The target is a response regulatory domain-containing protein from Cohaesibacter.

Target sequence: MTTIEPNFLIVESWYVVALELQYHVERFFGGRCRIVSSNDLDAVLLGEGAFACIICDTGPVQDLPDDFLRAIQVSKIPLVFTTSCDTFLMGVPGFETVPVLGKPYQVHDLVKAITMVMRASSVPPDSSAQQ

Starting minibinder sequence: SKQRLIRALVIYVSYGESYSYSKNPELRKIGEEMLAVVEKVANKNFSESDLEKVRKELDELAKKARAVEEKEEAQ

Predicted structure:
């Protein structure tokens, strides 16, 4: 029997927020989500799964662990930030090309952001006939 | 419905987080209280009745926060 491994990583400390996010991600993109609290964040998580996208809450002002942020950059896994902090709405330092969704975000904006980052990371020069 | 109640709580998390960053200590305290209420549904199964109860507590905290904001606007 093959078990479906999670292919979306959600970093969010508030369970009801993570649950709503999981519901929409799984409905629109399929697959499975792994939910991790910001307080339990560890770079080794990126090695445990083949994630197609990470949706990561910024937390309070620049409170994400530096080793996790470096691991995300090295992995090149598609990334979307979410935030309640106004200073991050214009971009997270070091991640200026990564979309940031202000909480409370709408479902269609979430879906659009995830679609955009997943498409941007897909560079198949030998498959240019496909979308 | 349960999904509508979850959405309402998600919105209140955003308010609670925003208030917890406020320079106004009254709003910070209310924001922290709102987030503590949301914790009642974290990491466990909850019914629609549990969500409605938490929603009503958050409604009261939001009224308190609005009153503080109105006091600031009057100054």
């Amino acid at each position: 029997m093959t078990t479906i491994e999670p292919n979306f990583l959600i970093v969010e400390s508030w369970y009801v927020v993570a649950l709503e996010l999981q519901y929409h991600v799984e409905r629109f993109f399929g697959g499975r989500c792994r939910i991790v609290s910001s307080n339990d964040l560890d770079a080794v998580l990126l090695g445990e799964g083949a994630f197609a996208c990470i949706i990561c809450d910024t937390g309070p002002v620049q409170d994400l662990p530096d080793d996790f942020l470096r691991a995300i950059q090295v992995s090149k896994i598609p990334l979307v930030f979410t935030t309640s902090c106004d200073t991050f709405l214009m971009g997270v330092p070091g991640f200026e090309t990564v979309p940031v969704l202000g909480k409370p975000y709408q479902v269609h904006d979430l879906v659009k952001a995830i679609t955009m980052v997943m498409r941007a990371s897909s560079v198949p020069p030998d498959s240019s006939a496909q979308q | 419905s349960k999904q509508r109640l979850i959405r309402a709580l998600v919105i209140y998390v955003s308010y609670g987080e925003s208030y917890s960053y406020s320079k106004n200590p009254e709003l910070r305290k209310i924001g922290e209280e709102m987030l503590a209420v949301v914790e009642k549904v974290a990491n466990k199964n909850f019914s629609e009745s549990d969500l409605e109860k938490v929603r009503k507590e958050l409604d009261e905290l939001a009224k308190k926060a609005r009153a503080v904001e109105e006091k600031e606007e009057a100054q």

All structures and binding effects described here are computer predictions, and none comes from a lab measurement.

## Mutant 1: I6F, L9M, Y21F

If I6F, L9M and Y21F are made together, binding is likely to be much poorer. In the starting design, our first reference, all three sit on helix 1. I6 grazes the target's V16 and E20, L9 leans on V16, and Y21 lies against the target's P60, S84 and C85. The mutant cannot be placed reliably on the target, and we can't tell which substitution is responsible.

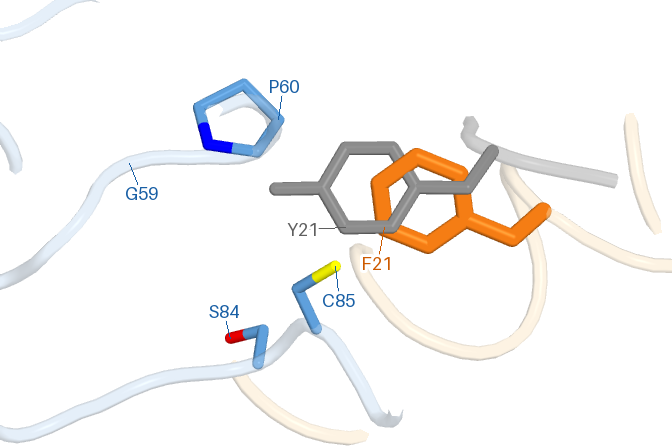
Y21F near the target's G59, P60, S84 and C85, with the old side chain in gray, the new one in orange and target residues in blue. Dashes in these pictures mark polar contacts in a single prediction; the text follows the consensus of the predictions, so the two can differ.

## Mutant 2: E17K

When E17K is introduced, the predicted complex is about as tight as before. E17, on helix 1, hydrogen bonds to the target's W14 and S84 and forms a salt bridge with its K103. Lysine gives up the salt bridge, but keeps a hydrogen bond to S84 and rests against W14. A negative charge therefore seems dispensable here, though the reference keeps E17.

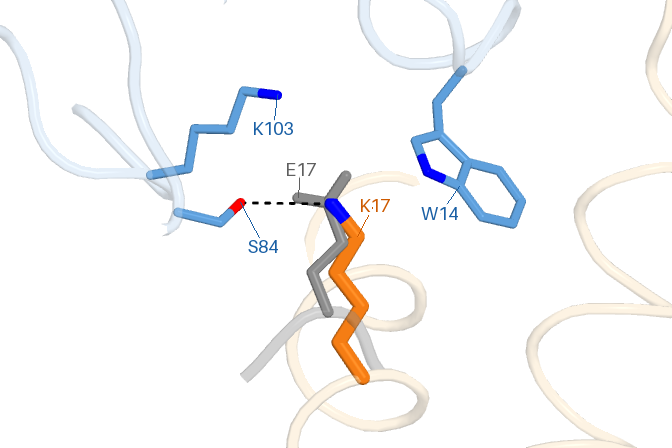
E17K with the target's W14, S84 and K103.

## Mutant 3: E17N

Judged against the reference, the E17N mutant's predicted hold is far looser. No dependable bound arrangement emerges, so there are no new contacts to inspect. Since lysine is tolerated, lost charge is an unlikely explanation. Asparagine may simply be too short to reach the target's W14 and S84 as glutamate and lysine do.

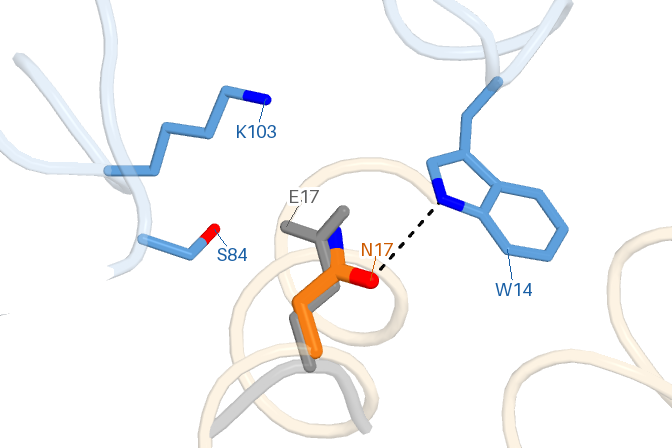
E17N with the target's W14, S84 and K103.

## Mutant 4: S18K

S18K is a predicted gain for binding. The serine, on helix 1, makes no lasting contact, whereas lysine reaches the target's S84 and hydrogen bonds to the backbone of its K103. The binder's K44 also settles against the target's Y15. A long side chain ending in a hydrogen bond donor apparently bridges a gap that serine cannot. This mutant becomes the reference.

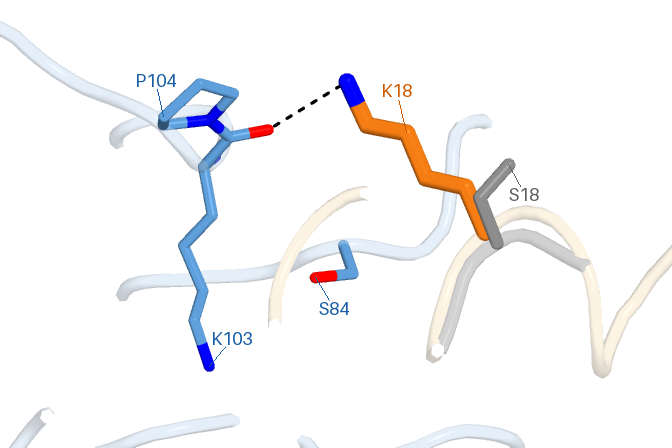
S18K with the target's S84, K103 and P104.

## Mutant 5: K44H

If K44H is made, binding is likely to be comparable. K44, in the loop after helix 2, lies against the target's Y15. Histidine keeps that contact and adds a hydrogen bond to the same tyrosine. The extra bond brings no clear benefit, perhaps because water competes for it, and K44 stays.

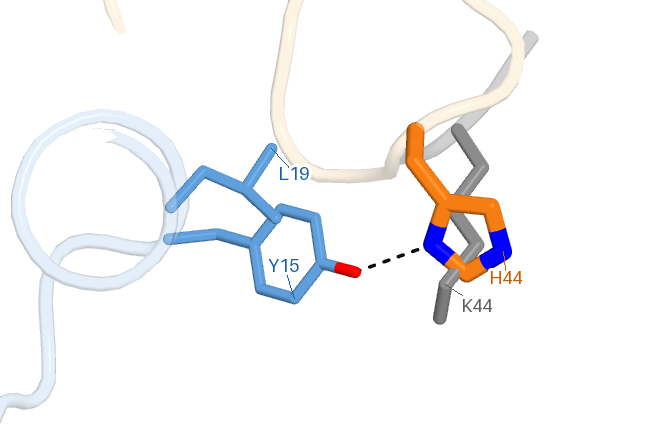
K44H with the target's Y15 and L19.

## Mutant 6: S14H

When S14H is introduced, the modelled complex is weaker. The binder's S14, on helix 1, nestles against the target's K103 and P104. Histidine retains both and adds hydrogen bonds to the target's S84 and K103 backbone. However, the binder's Q3 loses touch with the target's Y23, and its I11 with P104. The bulkier ring may be nudging the helix out of place, so serine remains.

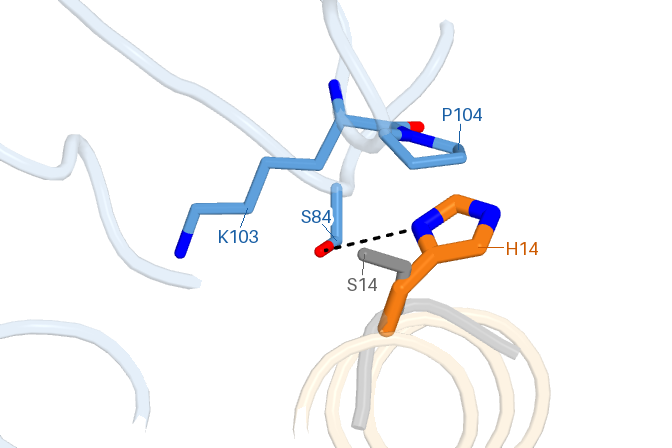
S14H with the target's S84, K103 and P104.

## Mutant 7: V38A

Compared with the reference, the V38A mutant is predicted to hold more firmly. Valine and alanine both touch the target's W14 from helix 2, and the difference shows up nearby. The binder's loop residue A42 now meets W14 too and makes a backbone-to-backbone hydrogen bond with the target's Y15. Trimming the side chain probably lets this stretch sit closer. V38A is carried forward.

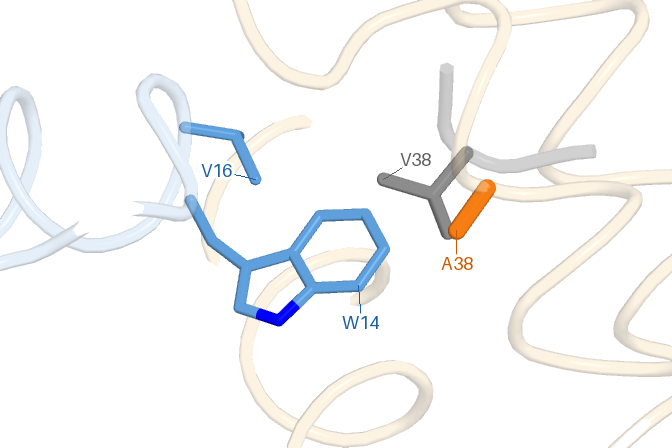
V38A with the target's W14 and V16.

## Mutant 8: A38Y

A38Y is a predicted loss for binding. Tyrosine contacts the target's W14 just as alanine does, so the contacts alone don't explain the drop. Pairing aromatic rings can be favorable, but the result with valine suggests that space is limited here. The reference keeps A38.

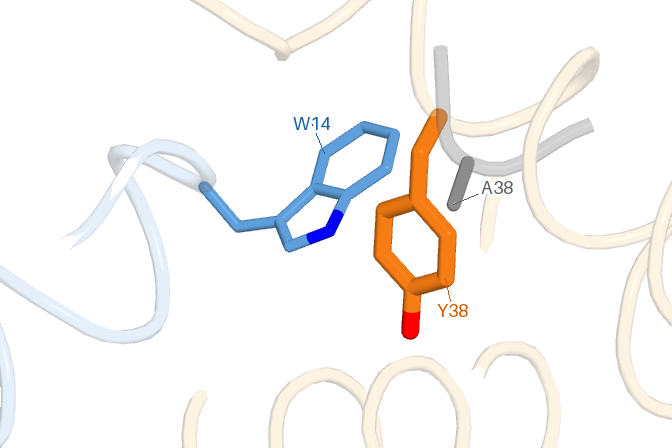
A38Y with the target's W14.

## Mutant 9: A42K

If A42K is made, binding is likely to be better. Lysine preserves this loop position's contact with the target's W14 and backbone hydrogen bond to its Y15, and extends to its S13. The binder's L9 and E39 lose their contacts with the target's V16 and W14, respectively. Lysine's long hydrocarbon stem plausibly covers enough surface to outweigh that, and this mutant is the new reference.

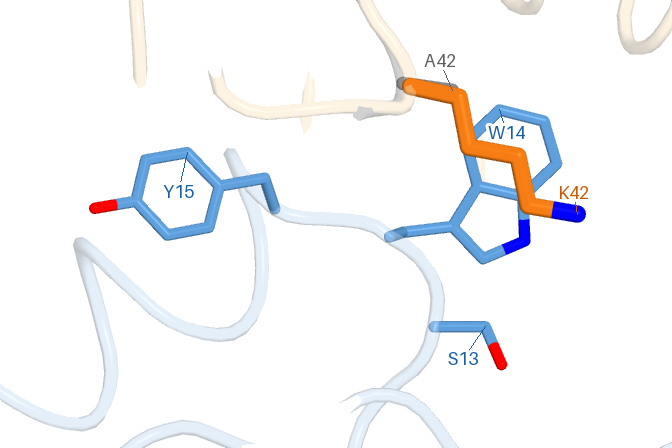
A42K with the target's S13, W14 and Y15.

## Mutant 10: A38I

When A38I is introduced, the predicted complex is much weaker. Isoleucine still touches the target's W14, but the backbone hydrogen bond from the binder's K42 disappears. The binder's Y15 also leaves the target's P104, and its K18 leaves S84. Helix 1 gains contacts with the target's V16 and V17, which looks like a shift into a poorer fit. A38 is retained.

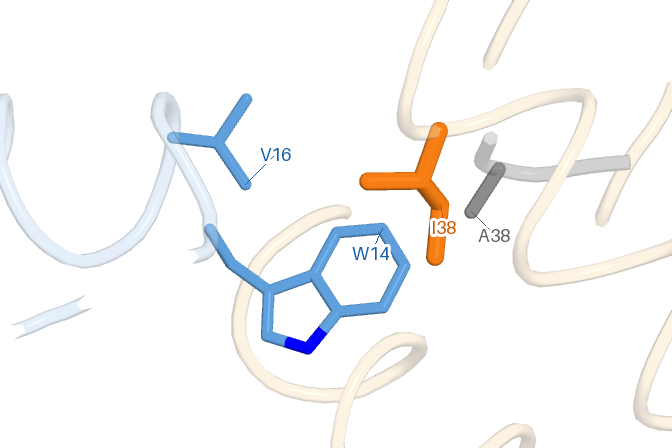
A38I with the target's W14 and V16.

## Mutant 11: E39F

Judged against the reference, the E39F mutant's computed hold is neither firmer nor looser. E39, on helix 2, only brushes the target's W14, and phenylalanine does no more. A hydrophobic ring presumably offers little when it stays at the edge of the interface, so the reference is unchanged.

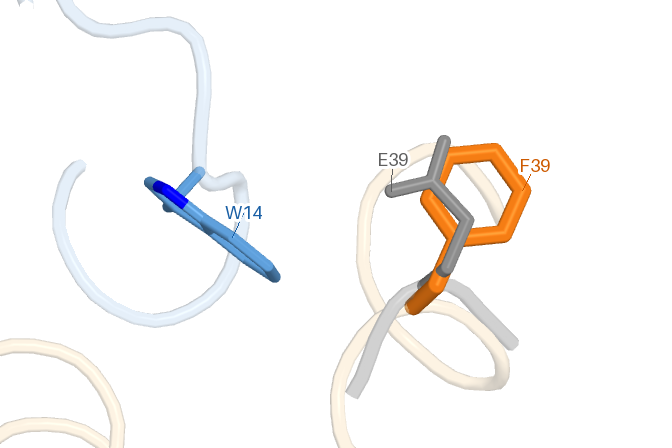
E39F with the target's W14.

## Mutant 12: R7G, K18E, A38V

Together, R7G, K18E and A38V are a large predicted loss for binding. R7, on helix 1, forms a salt bridge with the target's E20 and a hydrogen bond to its Y105 backbone, and glycine keeps neither. In the current reference K18 pairs with the target's D86, while glutamate, which D86 should repel, finds no steady partner. V38 still touches the target's W14. Any of the three could contribute, and none is kept.

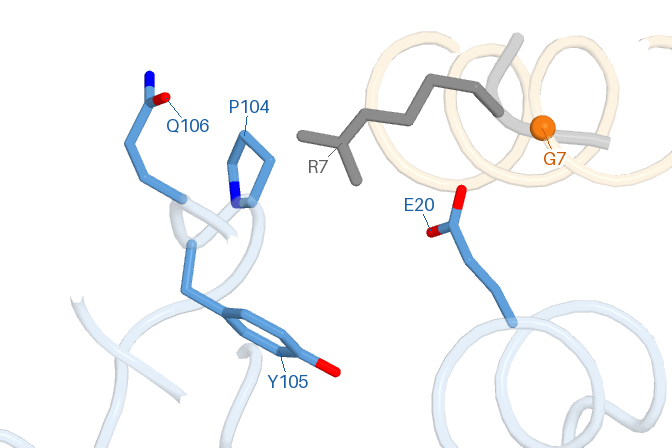
R7G with the target's E20, P104, Y105 and Q106.

## Mutant 13: K71E

If K71E is made, binding is likely to stay much the same. This position is on helix 3, and neither lysine nor glutamate has a persistent contact with the target. Reversing a charge away from the interface seems to matter little, and K71 stays.

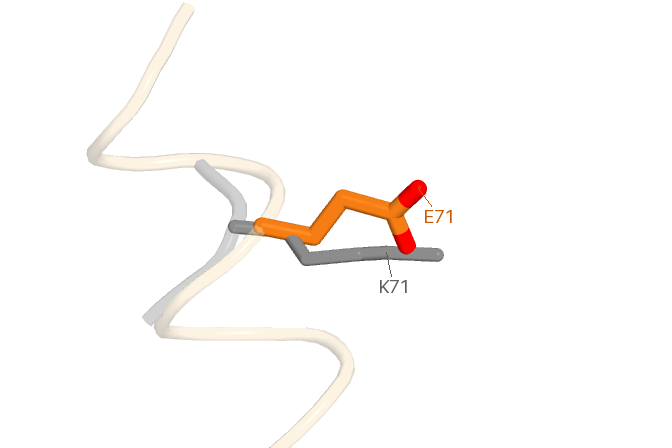
K71E, with no target residue close enough to be drawn.

## Mutant 14: A38V

When A38V is introduced alone, the modelled complex is far weaker. Unlike alanine, valine here misses the target's W14 and only skims its V16. The binder's K42 comes away from the target's S13 and W14, and the salt bridge from its K18 to D86 breaks. Valine is thus enough to cause a drop like that of mutant 12, which leaves the individual effects of R7G and K18E unknown. The reference keeps alanine.

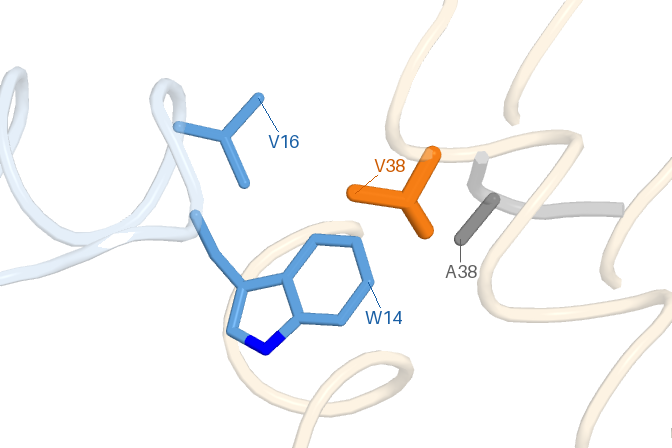
A38V with the target's W14 and V16.

## Mutant 15: K42V

Relative to the reference, the K42V mutant's predicted grip is much looser. Valine loses lysine's contacts with the target's S13 and W14 and the backbone hydrogen bond to its Y15, which it now scarcely reaches. The binder's A38 also parts from W14, and its K18 from D86. Since alanine and lysine both support the hydrogen bond, branching next to the backbone may be the problem. K42 stays.

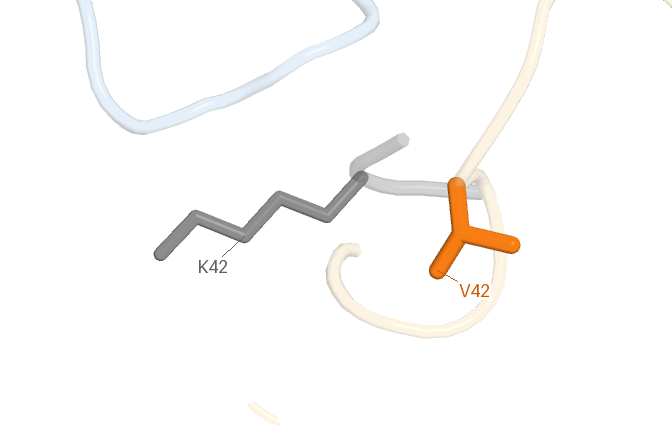
K42V with the old binder laid onto the new pose, and no target residue close enough to be drawn.

## Mutant 16: S14M

S14M is a large predicted loss for binding. Methionine keeps serine's contacts with the target's K103 and P104 and extends to its Y105. Meanwhile the binder's E17 ends up near the target's E12, a like charge, and its F46 slips off the target's Y15. As with histidine, a larger residue makes more local contacts but seems to disturb the overall fit. Serine is kept.

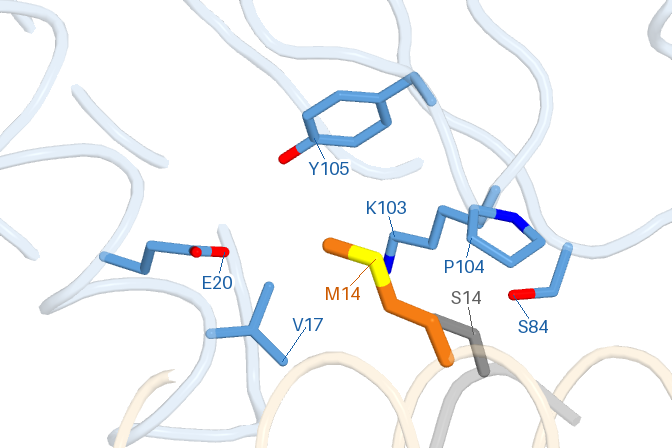
S14M with the target's V17, E20, S84, K103, P104 and Y105.

## Mutant 17: R7H, V41I, K56E

If R7H, V41I and K56E are combined, binding is likely to improve. H7 lies against the target's E20 and hydrogen bonds to it, replacing arginine's salt bridge and its bond to the target's Y105 backbone. Position 41, on helix 2, only grazes the target's V16 before and after, and position 56, on helix 3, stays clear of the target. The contacts don't clearly explain the gain, and no single substitution can be credited. All three enter the reference.

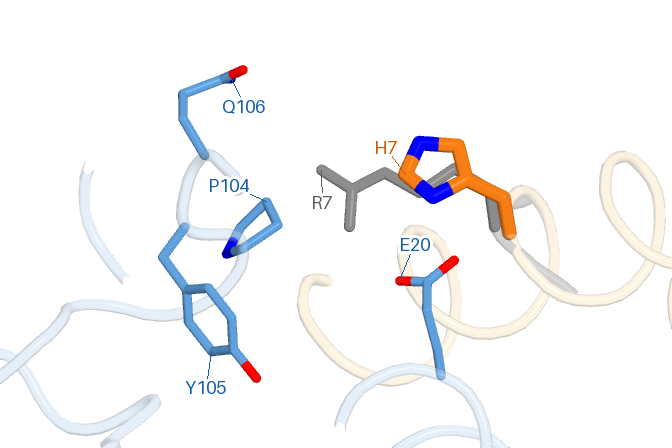
R7H with the target's E20, P104, Y105 and Q106.

## Mutant 18: I11V

When I11V is introduced, the predicted complex is essentially no different. Both side chains rest against the target's P104 from helix 1. Valine, one carbon smaller, appears to supply enough nonpolar surface for the proline ring, but it offers no advantage and I11 remains.

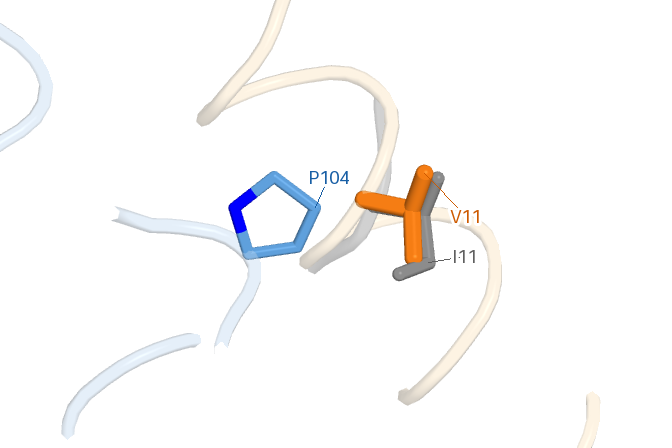
I11V with the target's P104.

## Mutant 19: Q3R

Judged against the reference, the Q3R mutant is expected to hold about equally well. Q3, near the start of helix 1, makes only glancing contact with the target's Y23, while arginine lies against it. Arginine often pairs well with aromatic rings, but this peripheral contact seems to add little. The reference keeps Q3.

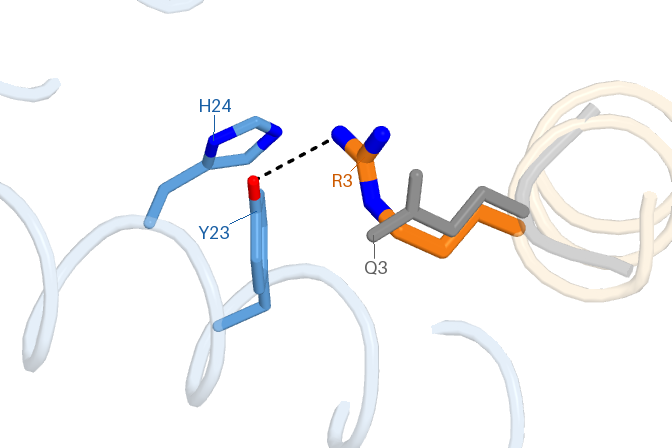
Q3R with the target's Y23 and H24.

## What the target wants from a binder

The best design is mutant 17, which carries R7H, S18K, V38A, V41I, A42K and K56E. It is predicted to bind far better than the starting design, and its interface is modelled with confidence.

Final sequence: SKQRLIHALVIYVSYGEKYSYSKNPELRKIGEEMLAVAEKIKNKNFSESDLEKVREELDELAKKARAVEEKEEAQ

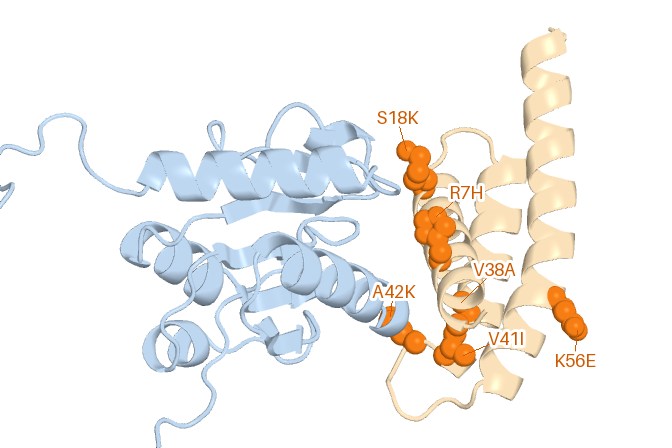
The final complex, with the target in pale blue, the binder in pale orange and side chains that differ from the start as orange spheres.

The predictions favor a close fit around the target's W14, which the binder surrounds with V13, E17, L35, A38 and K42. Position 38 does best with alanine, ahead of valine, isoleucine and tyrosine. Position 42 prefers lysine, with its backbone hydrogen bonded to the target's Y15. The binder's K44 and F46 also cover that tyrosine, and histidine serves equally well at 44.

On helix 1, the predictions favor a small serine at 14 against the target's K103 and P104, and long polar side chains near its S84: glutamate or lysine at 17, and lysine at 18, which can also reach D86. Isoleucine or valine at 11 suits the target's P104. The best design also has V10 against the target's V16, V17 and E20, H7 bonded to E20, and Y21 against P60, S84 and C85, though none of these positions is tested alone.

The substitutions to avoid, going by the predictions, are larger residues at binder positions 14 and 38, asparagine at 17 and valine at 42. Those tried at 3, 39 and 71 make little difference. An added contact appears to help only when the rest of the binder can stay well seated.